Mutations in a minibinder against Fusobacterium PTS lactose transporter subunit IIB

The target was subunit IIB of the PTS lactose transporter from Fusobacterium.

Target sequence: MGIFSKFLKNDKVEKVEAREEKTEIKISTGNKKYKTIIACGSGIATSTMARSKIEKGLEERGILLDVTQCKIGELEGMAKTLKPDFVVHTVVLPKDQKFDCPVFSGVPFLTGVGMKKTLDEIVEAIKK

Starting binder sequence: SSFFDLTEDEFREFQENFDDTIEDFKDFFDDELGRSGRDGEDILREFERELREILEYYREKNS

The predicted pose of the binder on its target:
Amino acid sequence: MGIFSKFLKNDKVEKVEAREEKTEIKISTGNKKYKTIIACGSGIATSTMARSKIEKGLEERGILLDVTQCKIGELEGMAKTLKPDFVVHTVVLPKDQKFDCPVFSGVPFLTGVGMKKTLDEIVEAIKK
Amino acid sequence: SSFFDLTEDEFREFQENFDDTIEDFKDFFDDELGRSGRDGEDILREFERELREILEYYREKNS
């Protein structure tokens, strides 16, 4: 079980300054993780950059995320199953899709324009 | 909920920074994902294509 199990069971503050060996520790003590799905056309291109920026921006605001990435065509179905607290998309959504949670554009995180505004909107929407 | 929240000024800034955005993704991809070779190039190409589709959609909406 080693050190890996400790991260999954208990929040030990042993953040490593570098992410070299997937020793990724995203835990602050006593954290509640909010769930999101971040989608783009391929499921790995623009959504990956958006994910990185969103995770960092929300972590600075005291919020940790459990992120799932998918292709845009999968988003509606995954949202019904996972029931995320919000969803983000970096490509055009089909017009006939409906979500029971807030929906945000991830484009600000690709452009660097309006990131803070969008992060603040996300925080406001999920903390209600 | 709009899928694009950019104002016209924000969109103009996006256009002006388009190449920088692609360069940022290249750096992020090299550092965070540790990928290289052909799969990495395909993902970069897909990133640019998706970003270009965003740009074109906004141009058509504003035409």
């Amino acid at each position: 079980m080693g050190i890996f199990s400790k991260f999954l069971k208990n929040d030990k503050v042993e953040k490593v300054e570098a992410r070299e060996e997937k020793t990724e520790i995203k835990i602050s003590t006593g954290n509640k993780k909010y769930k999101t799905i971040i989608a783009c056309g391929s499921g790995i291109a623009t959504s990956t950059m958006a994910r990185s920026k969103i995770e960092k921006g929300l972590e600075e605001r005291g919020i940790l995320l459990d992120v799932t990435q998918c292709k845009i065509g999968e988003l509606e179905g995954m949202a019904k199953t996972l029931k995320p607290d919000f969803v983000v998309h970096t490509v055009v959504l089909p017009k006939d899709q409906k979500f029971d949670c807030p929906v945000f554009s991830g484009v600000p995180f690709l452009t660097g324009v309006g990131m803070k505004k969008t992060l603040d909107e996300i925080v406001e929407a999920i903390k209600k | 909920s709009s899928f694009f929240d950019l104002t016209e000024d924000e969109f103009r800034e996006f256009q002006e920074n388009f190449d920088d955005t692609i360069e940022d993704f290249k750096d992020f991809f090299d550092d965070e994902l540790g990928r290289s070779g052909r799969d990495g190039e395909d993902i970069l190409r897909e990133f640019e294509r998706e970003l270009r589709e965003i740009l074109e959609y906004y141009r058509e909406k504003n035409s």

Nothing was measured at the bench, so every structure and outcome described here is a computational prediction.

1. Ser1Met+Phe3Ala weakened predicted binding relative to the starting design. In the binder's N-terminal loop, Ser1 had made no steady contact, while Phe3 had rested against target His89 and Val92, its backbone hydrogen-bonded to target Ser105. The variant could not be placed reliably. Cutting the ring back to a methyl group was the likelier cause, though the two mutations were not separated.

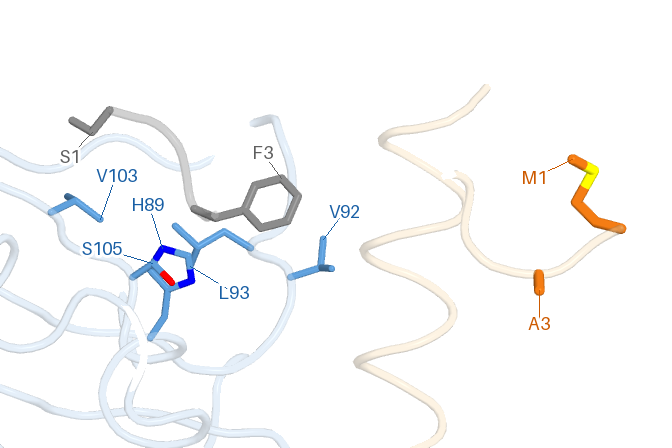
Phe3Ala and Ser1Met laid onto the earlier pose near target His89, Val92 and Ser105, with old side chains gray, new ones orange and target residues blue. Only one of the repeated predictions is pictured each time, with dashes for its possible hydrogen bonds; the text counts only contacts that most of the models share.

2. Phe28His+Lys61Gln gave stronger predicted binding and became the best design so far. On binder helix 1, Phe28 had touched target Thr48 and Ser52, whereas histidine made no lasting contact. Binder Phe25 now reached target Thr48, and binder Phe29 reached target Met49 and Ser52, so these neighbors may have more than compensated. Binder position 61 had no steady contact before or after, but neither mutation could be credited alone.

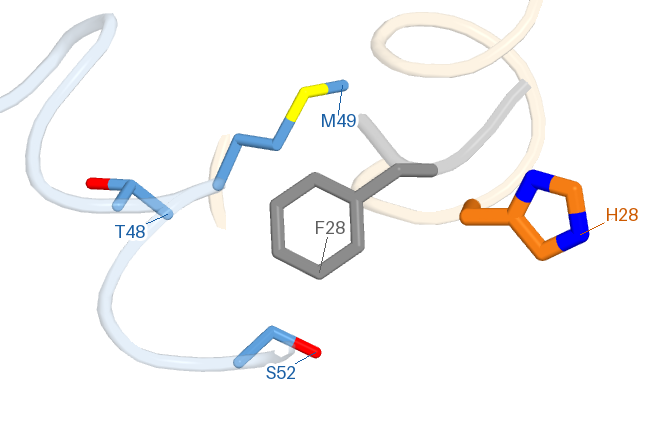
Phe28His beside target Thr48, Met49 and Ser52.

3. With Asp24Ser+Phe25Leu+Phe29Gly, predicted binding was much weaker. Binder Asp24 had only grazed the target, but the two rings had together covered target Thr48, Met49 and Ser52. No convincing complex emerged, plausibly because hydrophobic cover was lost and glycine tends to loosen a helix.

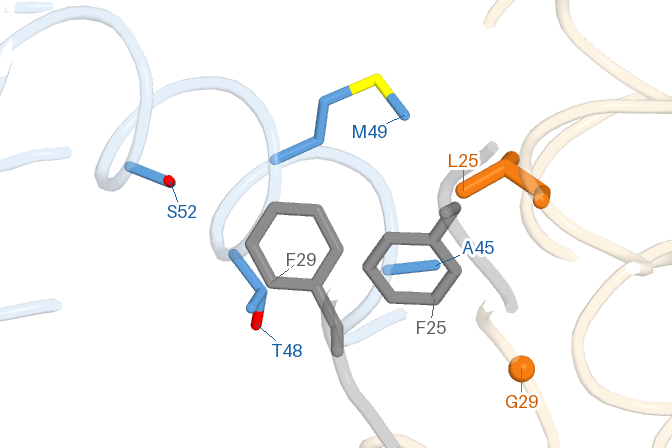
Phe25Leu and Phe29Gly with target Ala45, Thr48, Met49 and Ser52.

4. Phe3Gln+Phe29Leu+Gly40Leu sharply weakened predicted binding. Binder Phe3 had lain against target His89 through Val92 and Val107, and binder Phe29 against the target helix carrying Met49. Binder Gly40 had no regular partner. The variant's position was uncertain, perhaps because two separate patches lost an aromatic ring at once.

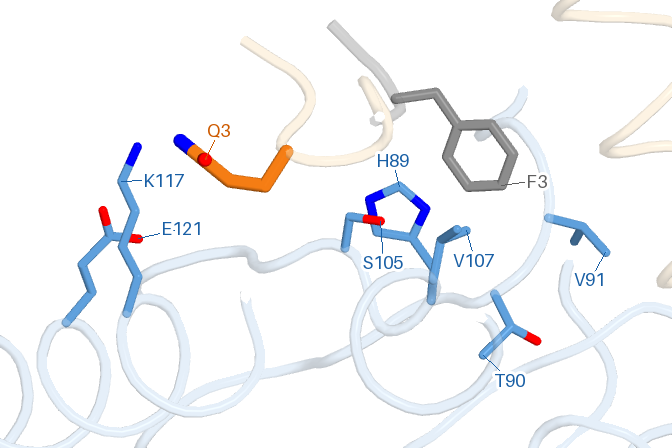
Phe3Gln laid onto the earlier pose, near target His89, Thr90, Val91 and Val107.

5. Glu16Asp left predicted binding essentially unchanged and was not kept. Neither acid engaged the target from this position on binder helix 1, so shortening the side chain presumably mattered little. Binder Thr21 picked up a contact with target Met49, without evident benefit.

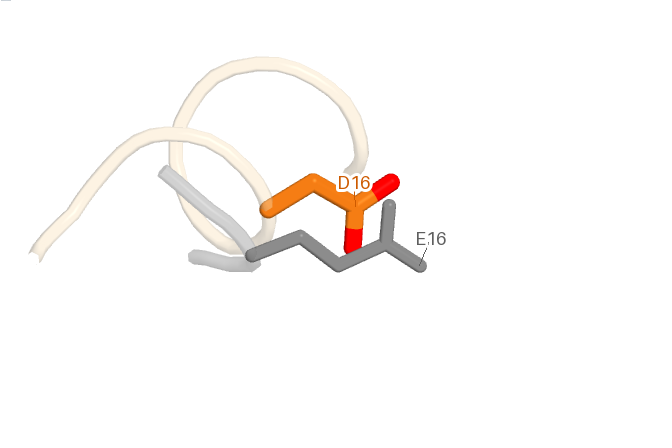
Glu16Asp, with no target residue near enough to draw.

6. Predicted binding was far weaker after Glu10Lys+Glu46Arg+Phe47Tyr. Binder Glu10 and Glu46 had touched target Val113 and Ser42, respectively, and Phe47 on binder helix 2 had sat against target Ala45, Thr46 and Met49. The variant had no dependable pose. Either charge reversal could have contributed, as could burying a tyrosine hydroxyl in a largely nonpolar patch.

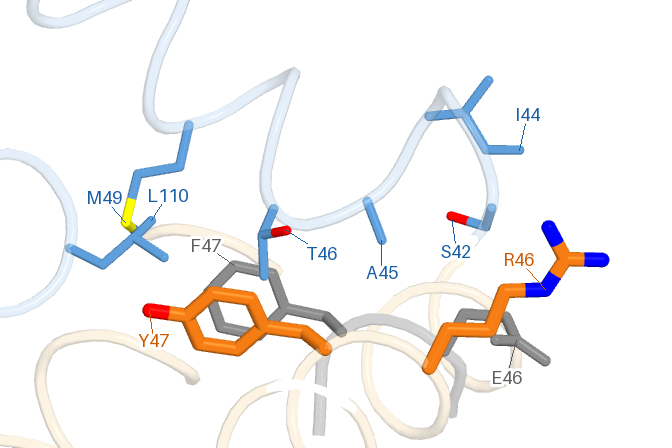
Phe47Tyr and Glu46Arg laid onto the earlier pose, by target Ser42, Ala45, Thr46 and Met49.

7. Asp9Arg+Glu46Gln+Tyr58Trp made predicted binding much stronger, and all three mutations were carried forward. Binder Gln46 touched target Ser42 just as the glutamate had, while binder positions 9 and 58 had no steady contact in either form. The contacts therefore did not explain the gain. Reducing the negative charge of this acidic binder might have helped, but no mutation was tested separately.

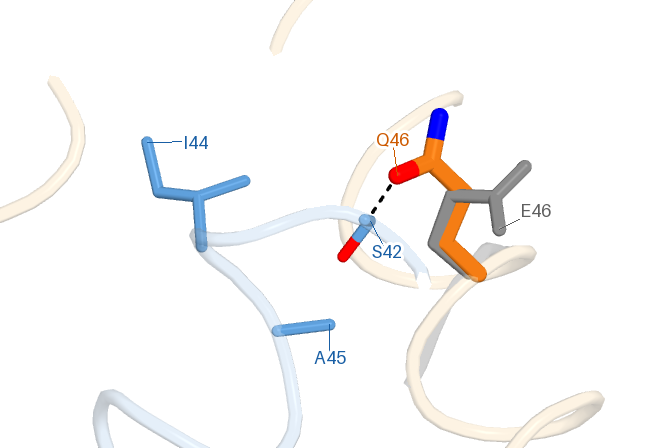
Glu46Gln next to target Ser42, Ile44 and Ala45.

8. Glu50Ser+Ile54Tyr greatly weakened predicted binding. From binder helix 2, Glu50 had touched target Cys40 and hydrogen-bonded to the backbone of target Gly41, Ser42 and Thr46, as well as to the Ser42 and Thr46 side chains. Such a cradle of backbone amides and hydroxyls suits a carboxylate, and serine was probably too short to reach it. Tyrosine may also have crowded target Val107, where binder Ile54 had rested. The binder no longer had a well-defined position.

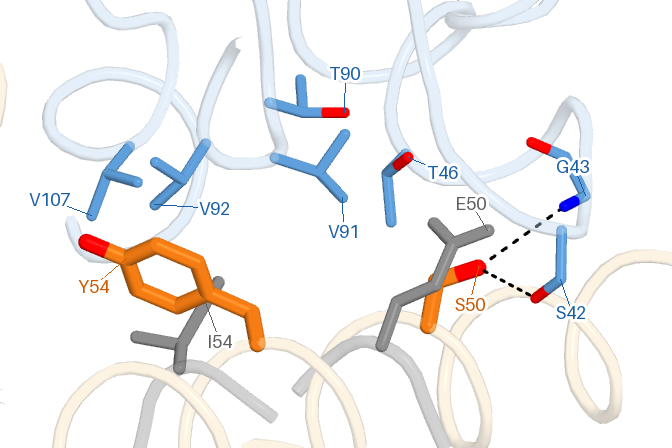
Glu50Ser and Ile54Tyr with target Ser42, Thr46 and Val107.

9. Phe3Gln alone gave much weaker predicted binding. The glutamine still touched target His89 and Val92 and hydrogen-bonded to the backbone of target Leu93, but gave up target Thr90, Val91, Ser105 and Val107. Binder Phe4 gained contacts with target Thr90 through Val92, while binder Leu6 lost target Val113. A new hydrogen bond and a neighbor's help apparently could not replace the broad packing of the ring.

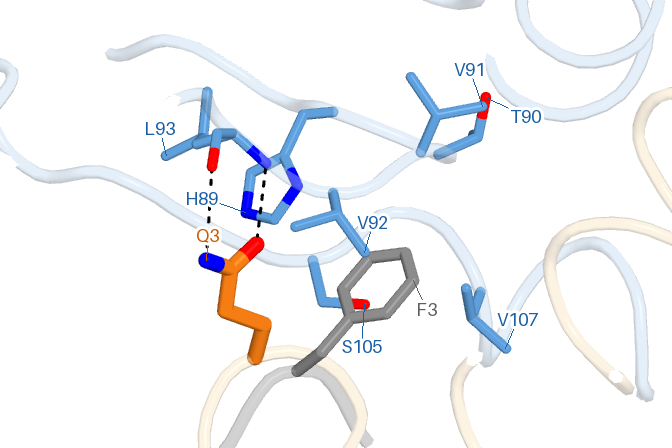
Phe3Gln among target His89 through Leu93, Ser105 and Val107.

10. For Phe3Gln+Phe29Leu, predicted binding was also far weaker than for the best design so far. The binder's loop contacts changed as in trial 9, and binder Leu29 failed to keep the ring's contacts with target Thr48, Met49 and Ser52. Since Phe3Gln was so damaging alone, the cost of the leucine remained unclear.

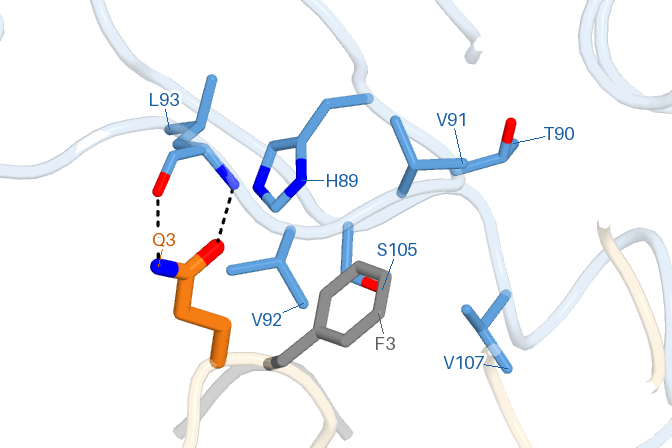
Phe3Gln in the double mutant, near target His89, Val92 and Leu93.

11. Leu6Ile+Glu10Lys+Phe14Val weakened predicted binding severely. Binder Leu6 in the loop and Glu10 on helix 1 had both leaned on target Val113, and binder Phe14 on target Thr111. No trustworthy arrangement was found. All three mutations fell on one patch, where shrinking a ring, changing the branching or reversing a charge could each have spoiled the fit.

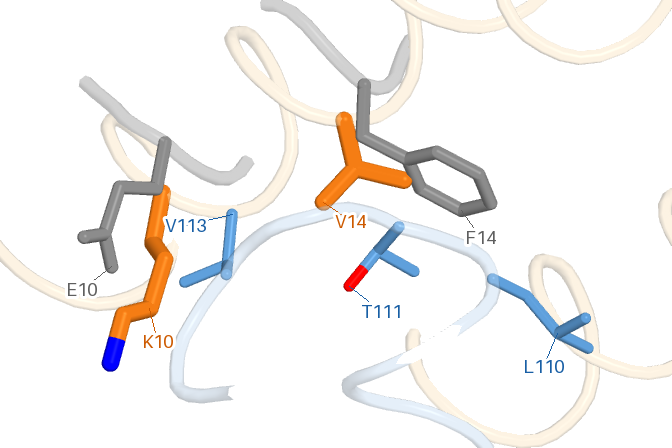
Phe14Val and Glu10Lys near target Leu110, Thr111 and Val113.

12. Asp39Arg produced far weaker predicted binding. The aspartate on binder helix 2 had no stable target contact, and arginine merely brushed target Ile44, so the contacts offered little explanation. Charge may have mattered locally, since an acid near a helix's N-terminal end generally stabilizes it better than a base does.

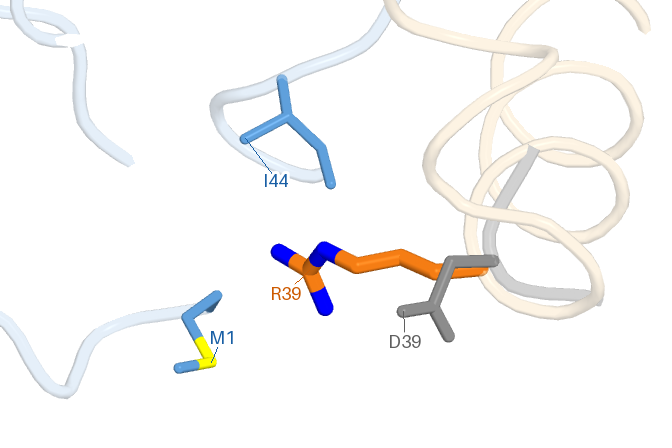
Asp39Arg with target Met1 and Ile44, the old binder laid onto the new pose.

13. After Asp24Tyr+Leu33Ile+Glu50Tyr, predicted binding was much weaker. Binder Asp24 and Leu33 had made little or no contact, which pointed to the loss of binder Glu50 as the likeliest reason the pose became unreliable. A bulky, neutral phenol would struggle to reproduce the carboxylate's hydrogen bonds to target Gly41, Ser42 and Thr46.

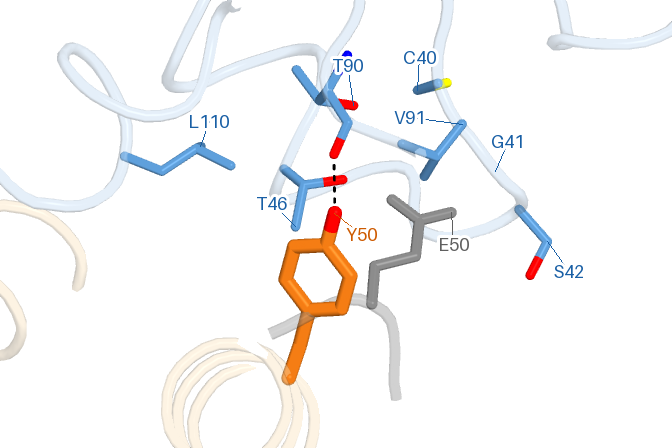
Glu50Tyr beside target Cys40, Gly41, Ser42 and Thr46.

14. Phe3Ile+Phe29Trp+Gln46Ile left predicted binding far weaker. Binder Ile3 retained only target Val107, binder Trp29 retained only target Thr48, and binder Ile46 touched target Ala45 instead of Ser42. The blame could not be apportioned, but the shrunken footprint at position 3 suggested that hydrophobicity without the ring's shape was insufficient.

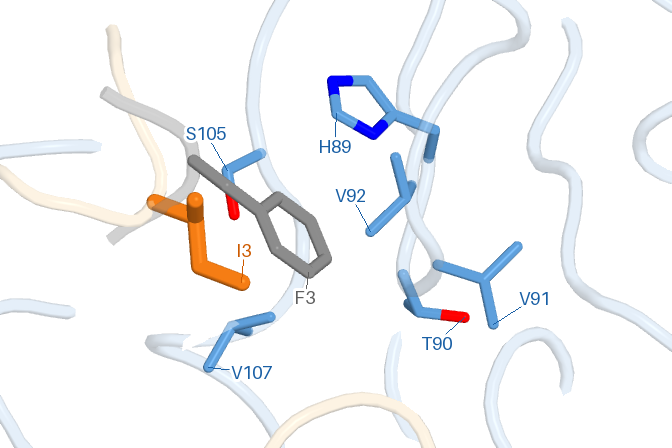
Phe3Ile with target His89 through Val92, Ser105 and Val107.

15. Phe3Gln+Asp27Arg+Glu60Arg greatly weakened predicted binding. Neither new arginine engaged the target, nor had the acids they replaced. The binder's loop behaved much as in trial 9, except that Gln3 kept its backbone hydrogen bond to target Ser105. That bond was evidently not enough, which again implicated the missing ring.

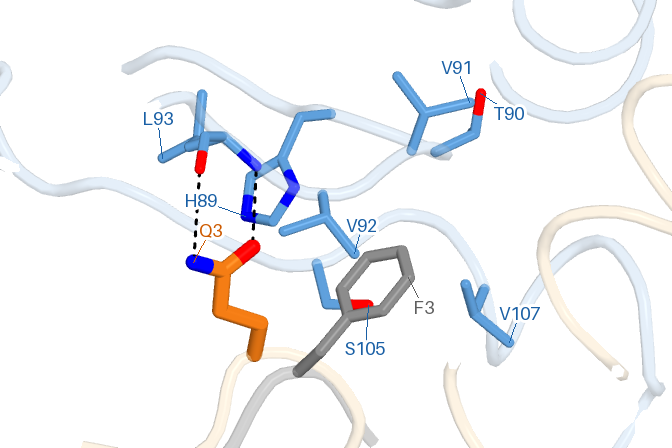
Phe3Gln in the triple mutant, near target His89, Val92, Leu93 and Ser105.

16. Predicted binding became much weaker with Phe47Lys+Leu51Thr+Ile54Tyr. The original residues had formed a nonpolar stripe along binder helix 2, with Phe47 on target Ala45, Thr46 and Met49, Leu51 on target Leu110, and Ile54 on target Val107. The variant could not be positioned with confidence, probably because charged and polar groups suited that surface poorly.

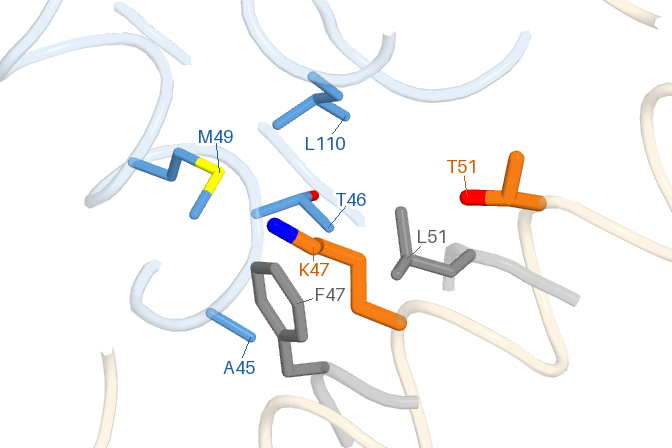
Phe47Lys and Leu51Thr laid onto the earlier pose, facing target Ala45, Thr46, Met49 and Leu110.

17. Phe3Tyr+Glu50Tyr+Leu51Phe sharply weakened predicted binding. The mutations added a hydroxyl to the binder's closely packed loop ring, removed its hydrogen-bonding carboxylate and put a larger side chain opposite target Leu110. As in every trial that replaced binder Glu50, no clear pose remained, so this said little about whether the other two mutations were tolerable.

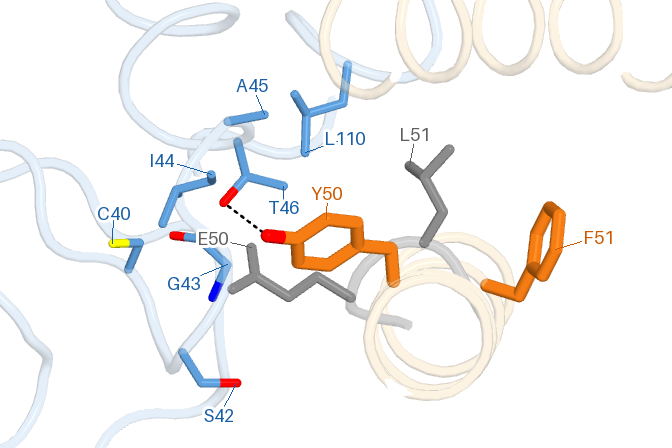
Glu50Tyr and Leu51Phe near target Cys40, Ser42, Thr46 and Leu110.

18. His28Leu strengthened predicted binding and gave a new best design so far. Where histidine had made no steady contact, binder Leu28 settled against target Thr48, Met49 and Ser52, while binder Phe29 relinquished target Thr48 and Met49. Leucine probably matched this helical surface better than the more polar histidine. Shape may have counted too, since the nonpolar Phe28 had been dispensable in trial 2, though it was never compared directly with leucine.

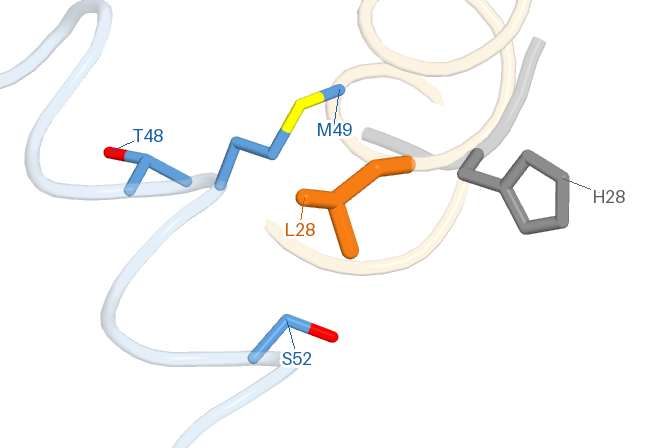
His28Leu against target Thr48, Met49 and Ser52.

19. Asp39Arg+Ile43Leu made predicted binding much weaker and was discarded. Binder Ile43 had rested on target Ile44, whereas Leu43 only skimmed target Ala45 and binder Arg39 found no steady partner. The binder shifted, its Phe25 losing target Thr48, its Gln46 losing target Ser42, and its Glu50 losing the hydrogen bond to target Gly41. Asp39Arg had been harmful alone, so the leucine's share was uncertain.

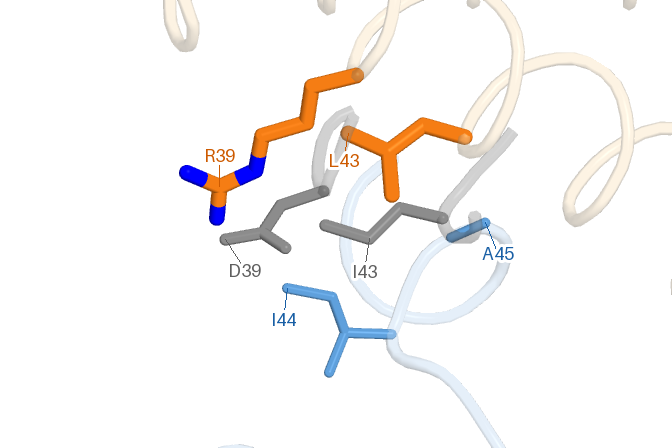
Ile43Leu and Asp39Arg near target Ile44 and Ala45.

The best design overall came from trial 18 and differed from the start by Asp9Arg+Phe28Leu+Glu46Gln+Tyr58Trp+Lys61Gln. Its predicted binding was much stronger than the starting design's, and its interface was modelled with confidence.

Final binder sequence: SSFFDLTEREFREFQENFDDTIEDFKDLFDDELGRSGRDGEDILRQFERELREILEYWREQNS

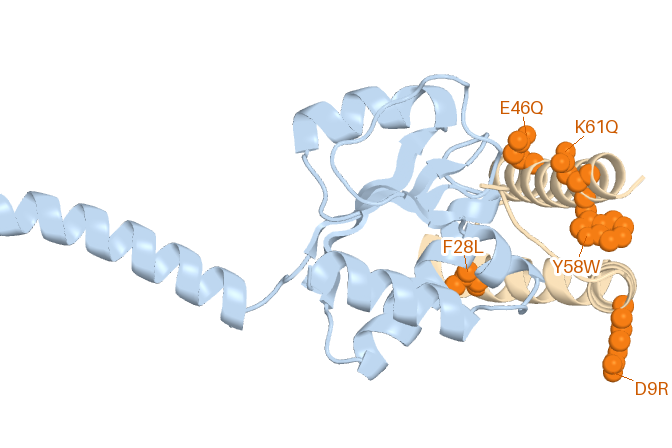
The final complex, with the target pale blue, the binder pale orange and the side chains that differ from the start as orange spheres.

Against this target, the predictions favored a carboxylate surrounded by well-fitted hydrophobic side chains. Binder Glu50 supplied that carboxylate to target Gly41, Ser42 and Thr46, although it was never mutated alone. The clearest preference was for phenylalanine at binder position 3, spread across target His89 through Val92, Ser105 and Val107. Along the target helix from Ala45 to Ser52, the favored design placed binder Phe25, Phe47 and Leu28, with leucine preferred to histidine. Binder Leu6, Phe14, Leu51 and Ile54 added nonpolar cover over target Val113, Thr111, Leu110 and Val107, respectively, and binder Ile43 covered target Ile44, though these were tested only in combinations.

The predictions argued against glutamine at binder position 3 and arginine at 39, and against combinations that removed Glu50 or made the hydrophobic face smaller or more polar. They strongly favored binder Arg9, Gln46 and Trp58 as a set, but gave no general support for adding positive charge.